# Reviewing an antibody Fv against a Percomorphaceae pyrin domain-containing protein

The surface this antibody covers has two parts: a loop bearing acidic side chains, and an adjoining helical face that mixes hydrophobic, polar and charged residues. It belongs to a pyrin domain-containing protein from Percomorphaceae, and the sequence used may be just one domain of that protein.

Target sequence: MASVKEVLFATLEELLPEQLNTFQWYLTSDVLEGFDHIPRGRINGVSRTSTVDLLVDTYGYNGAITITVTVLLKMKLKLRAETLQKKYAEGKTNFF

Starting Fv: VH: QVQLVQSGAEVKKPGASVKVSCKGSGYEFKHYSIHWVRQAPGQRLEWIGEIRSYSGKTKYNQKFKGRVTLTVDISASTAYMELSSLRSEDTAVYYCARLNILPYLIRMLDIWGQGTLVTVSS VL: DVVMTQSPLSLPVTPGEPASISCRSSQSLVNFFGTTLLNWYLQKPGQSPQLLIYGVSNRASGVPDRFSGSGSGTDFTLKISRVEAEDVGVYYCMQALQLPYTFGQGTKVEIK

The predicted pose of the binder on its target:
């Protein structure tokens, strides 16, 4: 449980402020098939730690990883997406 | 442990409606969508629709032309499918299933309910 | 709608022998990220479908390693290296690329 949030936080910590804004924008949009968007009012101006908490609350541990990888790929941040996916696969075969 | 339990078999007349329940347990219900699939005797499985447990948003197979309504009660961890204007060809076993989505959008129906037989006869 | 076609539709097998089931889709099942959305299910007699294989070749939890999946694009195969009595039932392929999700006709595997 804590390891999933820590891995997500480390990933978001590597984003520049503009990249974090773009990441959060994707979470408010309906472009991610299979996932409900997060209302803008819930994510507007939130910190990286609050963004992680919101991801996990909205999507669960597996969903939070899935949507983060998906958004990073849409942002053309392939290396970051692959690093997150690898850490998720290595560390935990069963997060729930 | 992780399971979906459906309501019991129903016998209906043509023109009636049926409402089937699907209760989830052993997992956080709001994080997964529920999909409905039916299997008429001797036929392949047929997708009916989905409901996203978090938002209540739905998508339907056009074949059912607005005869199906999916709802969810998050506090009860229960999804419902209502099929109206029943016809004899709606006789089938109706399944609910949980959709799991993994990174790179790998999707599967990983947990299925036991099925609910709906018989439509005059 | 994506049409899924299985062969054979009936597959009598001798216990301990291999079995192979083919599935073909009417279009590529590869998504934007290069992932292939083909799944396999087993419906044992009197039971609901259960997930066997997801994403072409990944075994679901608890599925024995005698089950394997392969394929690409539009052509897919499920193999059982040594069929056991508990493997009887109807096997379905399913595409999860786009709605409506669609299933093959099923392949009935039975002991002869």
């Amino acid at each position: 449980m804590a390891s999933v949030k820590e891995v997500l936080f480390a990933t978001l910590e590597e984003l520049l402020p503009e990249q974090l804004n773009t990441f959060q924008w994707y979470l408010t949009s309906d472009v991610l098939e299979g996932f409900d968007h997060i209302p803008r009012g819930r994510i507007n101006g939130v910190s990286r730690t609050s963004t992680v908490d919101l991801l996990v609350d909205t999507y669960g541990y597996n969903g939070a990883i899935t949507i983060t990888v998906t958004v990073l790929l849409k942002m053309k941040l392939k290396l970051r997406a692959e690093t997150l996916q690898k850490k998720y696969a290595e560390g935990k075969t069963n997060f729930f | 442990q992780v399971q979906l339990v459906q309501s019991g078999a129903e016998v209906k007349k043509p023109g009636a409606s049926v409402k089937v329940s699907c209760k989830g347990s052993g997992y956080e219900f709001k994080h997964y969508s529920i999909h409905w699939v039916r299997q008429a005797p001797g036929q392949r499985l047929e997708w009916i629709g989905e409901i996203r447990s978090y938002s209540g948003k739905t998508k339907y197979n056009q074949k059912f032309k607005g005869r199906v309504t999916l709802t969810v009660d998050i506090s009860a961890s229960t999804a419902y499918m209502e099929l109206s204007s029943l016809r004899s060809e709606d006789t089938a076993v109706y399944y609910c299933a949980r959709l799991n989505i993994l990174p790179y959008l790998i999707r599967m129906l990983d947990i299925w309910g036991q099925g609910t037989l709906v018989t439509v006869s005059s | 709608d994506v049409v899924m076609t299985q062969s054979p539709l009936s597959l009598p097998v001798t216990p301990g022998e291999p079995a192979s089931i083919s599935c073909r889709s009417s279009q590529s099942l590869v998504n934007f990220f290069g992932t292939t959305l083909l799944n396999w299910y087993l419906q044992k007699p009197g039971q609901s479908p259960q997930l066997l294989i997801y994403g072409v070749s990944n075994r679901a939890s608890g599925v024995p390693d005698r089950f394997s999946g392969s394929g690409s694009g539009t052509d897919f195969t499920l193999k059982i290296s040594r069929v056991e009595a508990e493997d009887v039932g109807v096997y379905y392929c399913m595409q999860a690329l786009q709605l409506p999700y669609t299933f093959g006709q099923g392949t009935k595997v039975e002991i002869k």

All structures, and all verdicts on whether a mutation helps, harms or spares binding, are computed rather than measured. Residues are numbered sequentially along each chain, without an antibody numbering scheme. Binder residues are labelled heavy or light. Each candidate is built on and compared with the current lead, initially the starting Fv.

## Candidate 1: heavy histidine 31 to leucine, light phenylalanine 33 to leucine

Heavy His31 hydrogen-bonds to the backbone of target Asp57 and rests against Tyr59 and Gly60, while light Phe33 covers target Thr70 and Leu73. With leucine at both positions, predicted binding is greatly reduced. The complex cannot be modelled reliably. Losing the histidine's hydrogen bond may contribute, but the two effects cannot be separated.

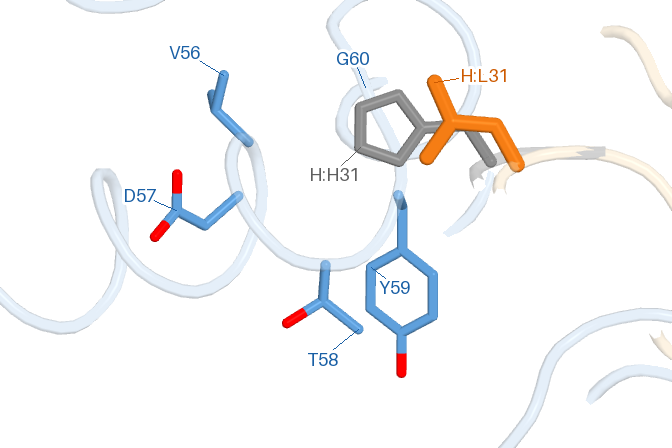
Heavy histidine 31 to leucine, with the old side chain gray, the new one orange and target residues Val56 to Gly60 blue. These views use one predicted model apiece and draw its polar contacts as dashes; some don't hold up in repeat predictions, and the text doesn't count them.

## Candidate 2: heavy serine 55 to asparagine, heavy lysine 57 to asparagine

In CDR-H2, heavy Ser55 hydrogen-bonds to target Asp36, and heavy Lys57 forms a salt bridge with target Asp30. The double asparagine is inferior by the score. No dependable binding arrangement emerges, though removing a positive charge beside an acidic loop is a plausible cost.

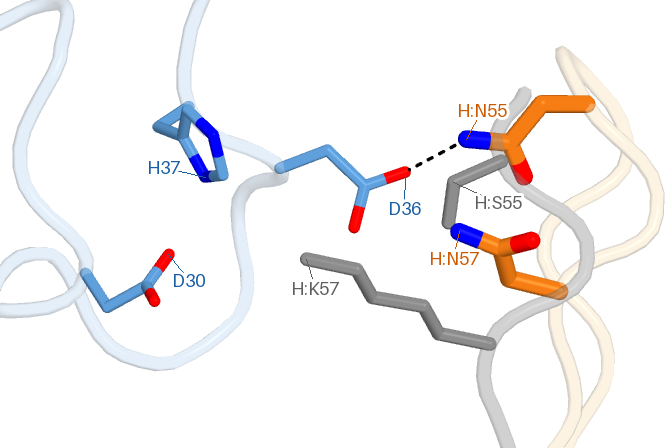
Heavy serine 55 and lysine 57 to asparagine, with target Asp30, Asp36 and His37.

## Candidate 3: heavy proline 103 to glutamine, heavy tyrosine 104 to threonine

Both CDR-H3 residues touch target Val69 and Gln85, with the proline also reaching Thr66 and the tyrosine Leu73. Predicted binding is essentially unchanged, and the current lead stays. Heavy Gln103 meets target Ile65, Gln85 and Tyr88, and its backbone hydrogen-bonds to Thr66 and Gln85. Heavy Thr104 only grazes target Gln85, so gains and losses may cancel.

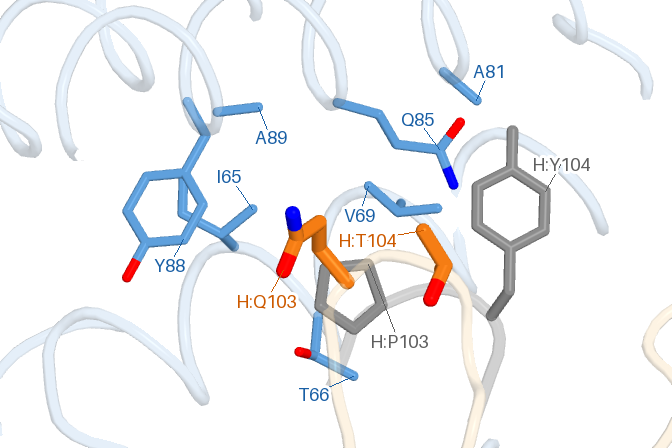
Heavy proline 103 to glutamine and tyrosine 104 to threonine, with target Ile65, Thr66, Val69, Gln85 and Tyr88.

## Candidate 4: heavy proline 103 to leucine, heavy arginine 107 to valine

Heavy Pro103 lies against target Thr66, Val69 and Gln85, and heavy Arg107 pairs with target Glu33. Replacing both sharply reduces predicted binding. The Fv's placement becomes uncertain; a lost salt bridge, a less constrained CDR-H3 or both could be responsible.

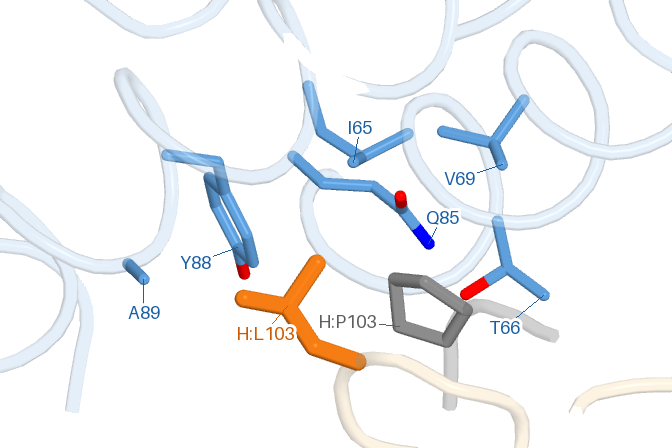
Heavy proline 103 to leucine, with target Thr66, Val69 and Gln85.

## Candidate 5: heavy tyrosine 104 to glutamate, heavy leucine 109 to phenylalanine

Heavy Tyr104 contacts target Val69, Leu73 and Gln85, whereas heavy Leu109 has no consistent target partner. The candidate is far superior by the score and becomes the current lead.

Heavy Glu104 merely brushes target Gln85, and heavy Phe109 stays off the target. Some CDR-H3 packing disappears, while target Glu33 gains a salt bridge from heavy Arg52 and contact with heavy Lys59. The new residues' own contacts do not explain the gain, which may reflect a shift in how the Fv sits.

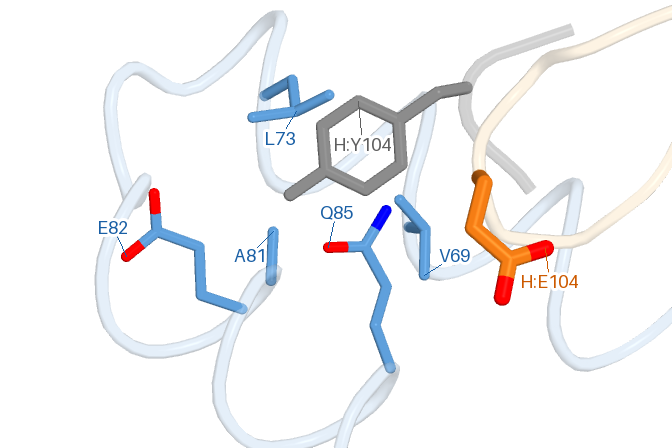
Heavy tyrosine 104 to glutamate, with target Val69, Leu73 and Gln85.

## Candidate 6: heavy asparagine 100 to phenylalanine

Heavy Asn100, in CDR-H3, makes no lasting target contact. Phenylalanine leaves predicted binding about the same and is not adopted here. The ring meets target Asn62, but the hydrogen bond from heavy Tyr54 to target Arg42 disappears, perhaps offsetting it.

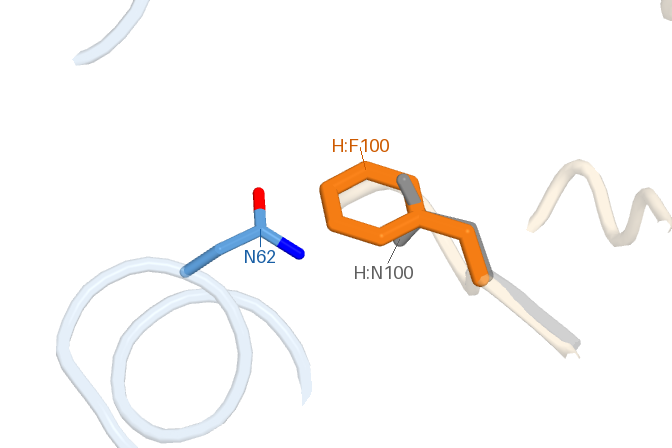
Heavy asparagine 100 to phenylalanine, with target Asn62.

## Candidate 7: light leucine 99 to tyrosine

Light Leu99, in CDR-L3, just reaches target Glu33. The tyrosine variant scores level with the current lead and is set aside. It contacts and hydrogen-bonds to that glutamate, while heavy Lys59 loses its salt bridge there, suggesting an exchange of partners without net benefit.

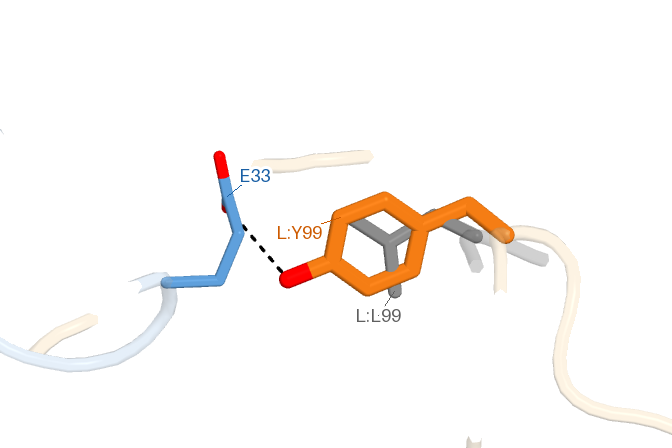
Light leucine 99 to tyrosine, with target Glu33.

## Candidate 8: heavy arginine 52 to asparagine, light phenylalanine 33 to arginine

Heavy Arg52 forms salt bridges with target Glu33 and Asp36, and light Phe33 lies over target Thr70, Leu73 and Lys74. Predicted binding is greatly reduced. Heavy Asn52 hydrogen-bonds to target Asp36, light Arg33 reaches target Leu73 and Gln85, and CDR-H3 loses backbone hydrogen bonds to target Thr66 and Gln85. Removing positive charge from beside the acidic loop and adding it near a lysine could both be costly.

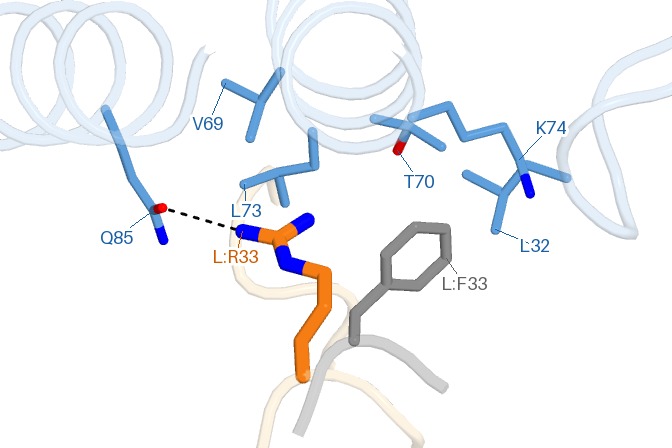
Light phenylalanine 33 to arginine, with target Thr70, Leu73, Lys74 and Gln85.

## Candidate 9: heavy asparagine 100 to phenylalanine, light phenylalanine 32 to glutamate

Neither heavy Asn100 nor light Phe32, in CDR-L1, steadily touches the target. Together the mutations improve predicted binding, and both enter the current lead. Heavy Phe100 again meets target Asn62, while light Glu32 comes just within reach of target Lys74. Since the heavy mutation alone is neutral, the glutamate probably makes the difference, alone or in concert with it, perhaps through charge attraction.

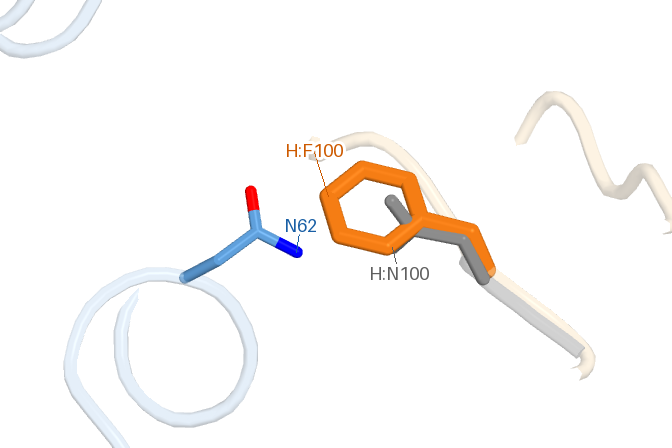
Heavy asparagine 100 to phenylalanine, beside target Asn62.

## Candidate 10: heavy histidine 31 to tyrosine, heavy serine 33 to tyrosine

In CDR-H1, heavy His31 bonds to the backbone of target Asp57, and heavy Ser33 skims target Gly34. This pair is inferior by the score. Heavy Tyr31 lies along target Thr58 to Gly60 without that hydrogen bond. Heavy Tyr33 takes over contact with target Gly34 from heavy Arg52, and heavy Lys57 loses its bridge to target Asp30. The added bulk may disturb CDR-H2.

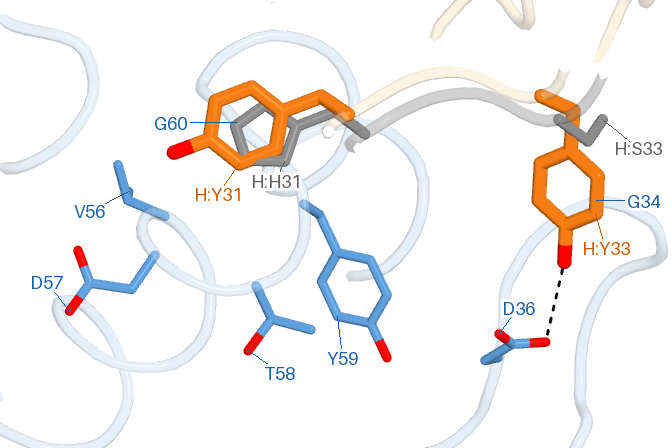
Heavy histidine 31 and serine 33 to tyrosine, with target Gly34, Asp36 and Val56 to Gly60.

## Candidate 11: heavy phenylalanine 100 to serine, heavy arginine 107 to glutamine

Heavy Phe100 touches target Asn62, while heavy Arg107 leans on target Glu33 and hydrogen-bonds to its backbone. Predicted binding is reduced. Neither replacement holds a target contact. Because asparagine and phenylalanine score alike at heavy position 100, the missing arginine is the likelier cause, though it is not tested alone.

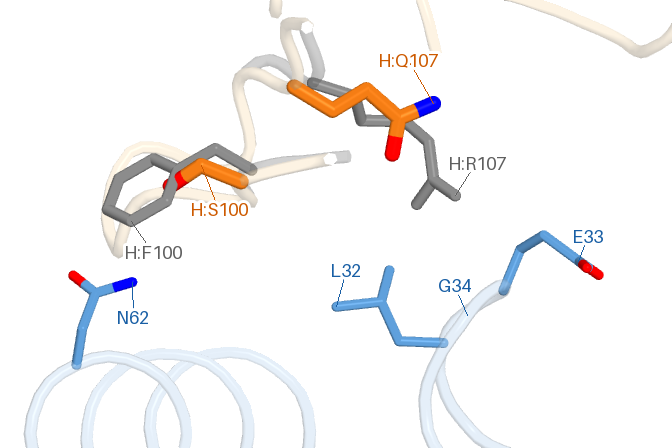
Heavy arginine 107 to glutamine and phenylalanine 100 to serine, with target Glu33 and Asn62.

## Candidate 12: heavy serine 33 to glycine

Heavy Ser33 makes only glancing contact with target Gly34. Removing its side chain leaves predicted binding effectively unchanged, so serine stays. That contact fades, while heavy Asp110 and light Tyr54 pick up target Phe96. The serine's hydroxyl appears to contribute little.

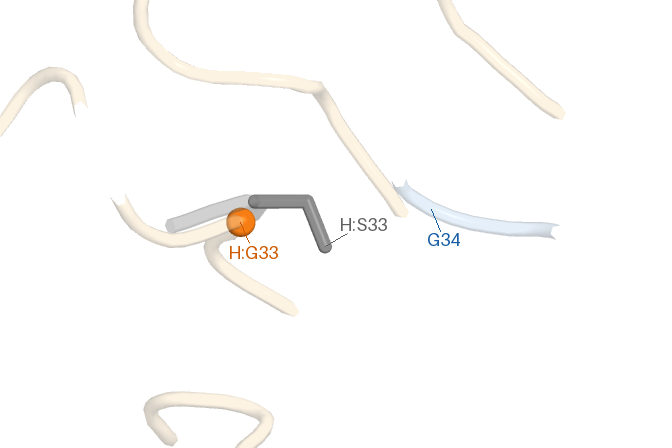
Heavy serine 33 to glycine, with target Gly34.

## Candidate 13: heavy glutamate 50 to lysine, heavy arginine 52 to histidine

Heavy Glu50 sits near the like-charged target Glu33, while heavy Arg52 bridges target Glu33 and Asp36. By the score, the result is inferior. Heavy Lys50 forms a salt bridge with target Glu33, but heavy His52 reaches only target Asp36, and heavy Lys59 and Arg107 lose contacts with the target glutamate. The new charge pair apparently cannot replace the wider network.

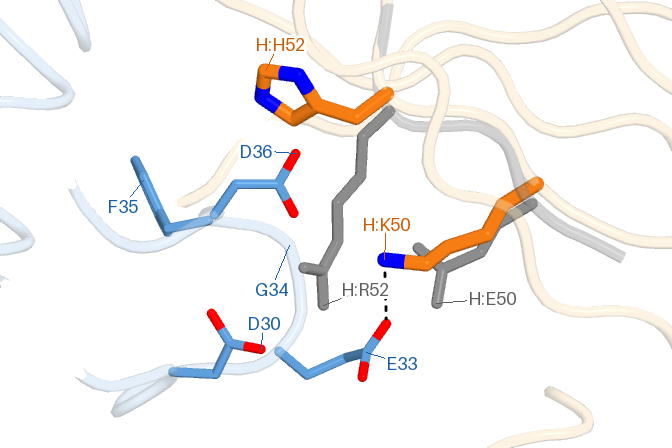
Heavy arginine 52 to histidine and glutamate 50 to lysine, with target Glu33 to Asp36.

## Candidate 14: heavy histidine 31 to tyrosine, heavy glutamate 104 to tyrosine

Heavy His31 engages target Asp57, Tyr59 and Gly60, and heavy Glu104 scarcely reaches target Gln85. The two tyrosines reduce predicted binding. Heavy Tyr31 keeps the backbone hydrogen bond this time, and heavy Tyr104 regains target Val69 and Leu73 as neighbouring CDR-H3 contacts shift. These contacts do not readily explain the decline, and either mutation could cause it.

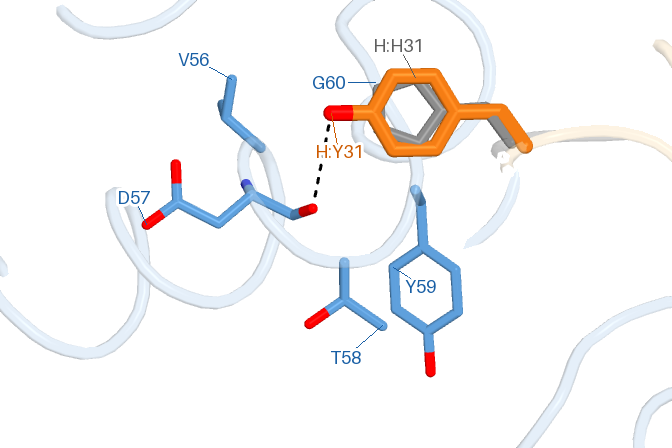
Heavy histidine 31 to tyrosine, with target Val56 to Gly60.

## Candidate 15: heavy isoleucine 101 to valine

Heavy Ile101 nestles against target Leu32, Phe35 and Thr66, with its backbone hydrogen-bonded to Asn62 and Thr66. Predicted binding is improved, and valine joins the current lead. It keeps all these contacts except the one with target Leu32. No new interaction explains the gain, but the shorter branched side chain may fit with less strain.

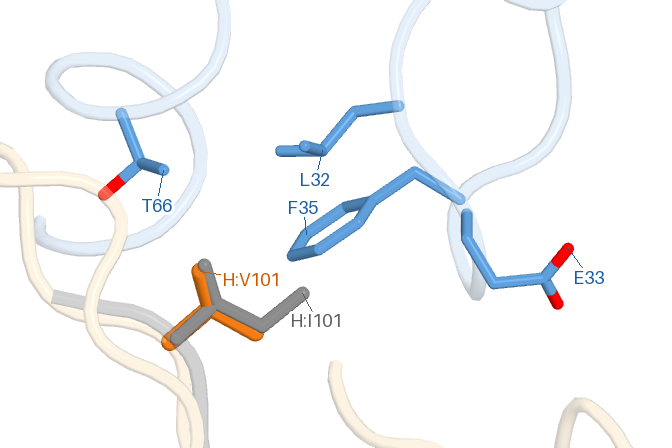
Heavy isoleucine 101 to valine, with target Leu32, Phe35 and Thr66.

## Candidate 16: light phenylalanine 33 to glutamate

Light Phe33 now rests on target Leu73 and Lys74. Glutamate is comparable by the score and is not carried forward. It still touches target Leu73; elsewhere, heavy Ser33 settles against target Gly34 and heavy Arg52 loses its bridge to target Asp36. The aromatic ring seems dispensable in this background.

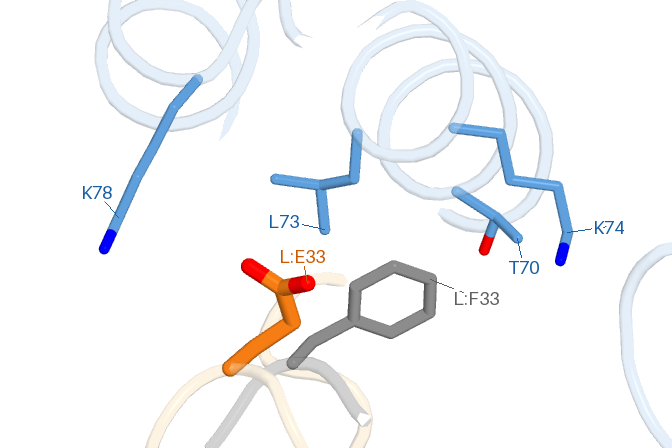
Light phenylalanine 33 to glutamate, with target Thr70, Leu73, Lys74 and Lys78.

## Candidate 17: heavy serine 33 to tyrosine, heavy proline 103 to leucine

Heavy Ser33 grazes target Gly34. Heavy Pro103 sits against target Ile65 and Tyr88, its backbone bonded to Gln85. Predicted binding is reduced by a wide margin, and no trustworthy complex is obtained. Crowding or an altered loop shape is plausible, but neither mutation is ever tested alone.

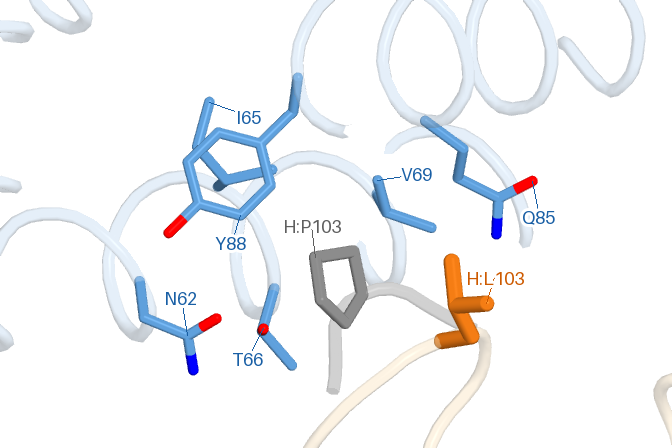
Heavy proline 103 to leucine, laid onto the earlier design's pose, with target Ile65, Gln85 and Tyr88.

## Candidate 18: light leucine 99 to isoleucine

Light Leu99 lies against target Glu33. Predicted binding holds roughly steady, and leucine is retained. Isoleucine makes the same contact, although heavy Arg52 loses its bridge to target Asp36. As with tyrosine, the position seems tolerant of a different shape.

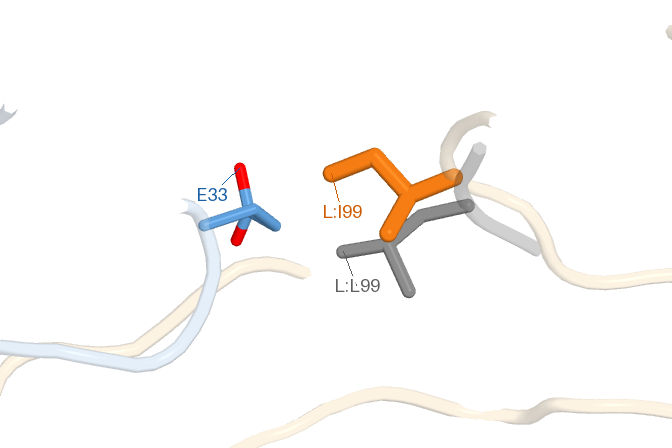
Light leucine 99 to isoleucine, with target Glu33.

## The resulting design

Candidate 15 is the best overall, far superior to the starting Fv by the score, and its interface is modelled with confidence. Its heavy chain carries asparagine 100 to phenylalanine, isoleucine 101 to valine, tyrosine 104 to glutamate and leucine 109 to phenylalanine. Its light chain carries phenylalanine 32 to glutamate.

Final Fv: VH: QVQLVQSGAEVKKPGASVKVSCKGSGYEFKHYSIHWVRQAPGQRLEWIGEIRSYSGKTKYNQKFKGRVTLTVDISASTAYMELSSLRSEDTAVYYCARLFVLPELIRMFDIWGQGTLVTVSS VL: DVVMTQSPLSLPVTPGEPASISCRSSQSLVNEFGTTLLNWYLQKPGQSPQLLIYGVSNRASGVPDRFSGSGSGTDFTLKISRVEAEDVGVYYCMQALQLPYTFGQGTKVEIK

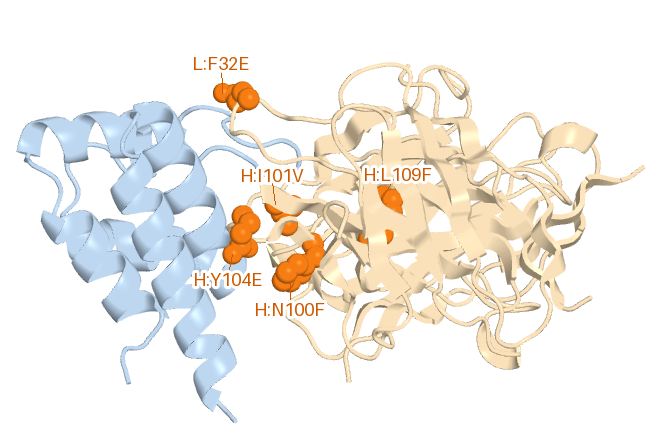
The whole final complex, with the target pale blue, the binder pale orange and side chains that differ from the start as orange spheres.

## What this target wants from a binder

At the acidic loop, the predictions favor long, positively charged side chains. Heavy Arg52, Lys57, Lys59 and Arg107 surround target Glu33 and Asp36, helped by the hydroxyl of heavy Ser55. Every candidate replacing heavy Arg52, Lys57 or Arg107 has reduced predicted binding, although each also carries a second mutation.

On the helical face, they favor compact residues with backbone hydrogen bonds: heavy Val101 at target Asn62 and Thr66, and heavy Pro103 at target Ile65, Gln85 and Tyr88. They also favor keeping heavy His31 against the backbone of target Asp57 and Gly60, and an acidic light Glu32, which forms a salt bridge with target Lys74 in the final model. Heavy Glu104 and Phe109 are best kept together, since their large predicted gain is seen only as a pair.

Light position 99 accepts tyrosine or isoleucine, light 33 glutamate and heavy 33 glycine, all without predicted benefit. On the evidence of paired mutations, the predictions disfavor leucine at heavy 103, tyrosine at heavy 33, leucine or tyrosine at heavy 31, and leucine or arginine at light 33. Extra hydrophobic contact alone is a poor guide to predicted binding on this surface.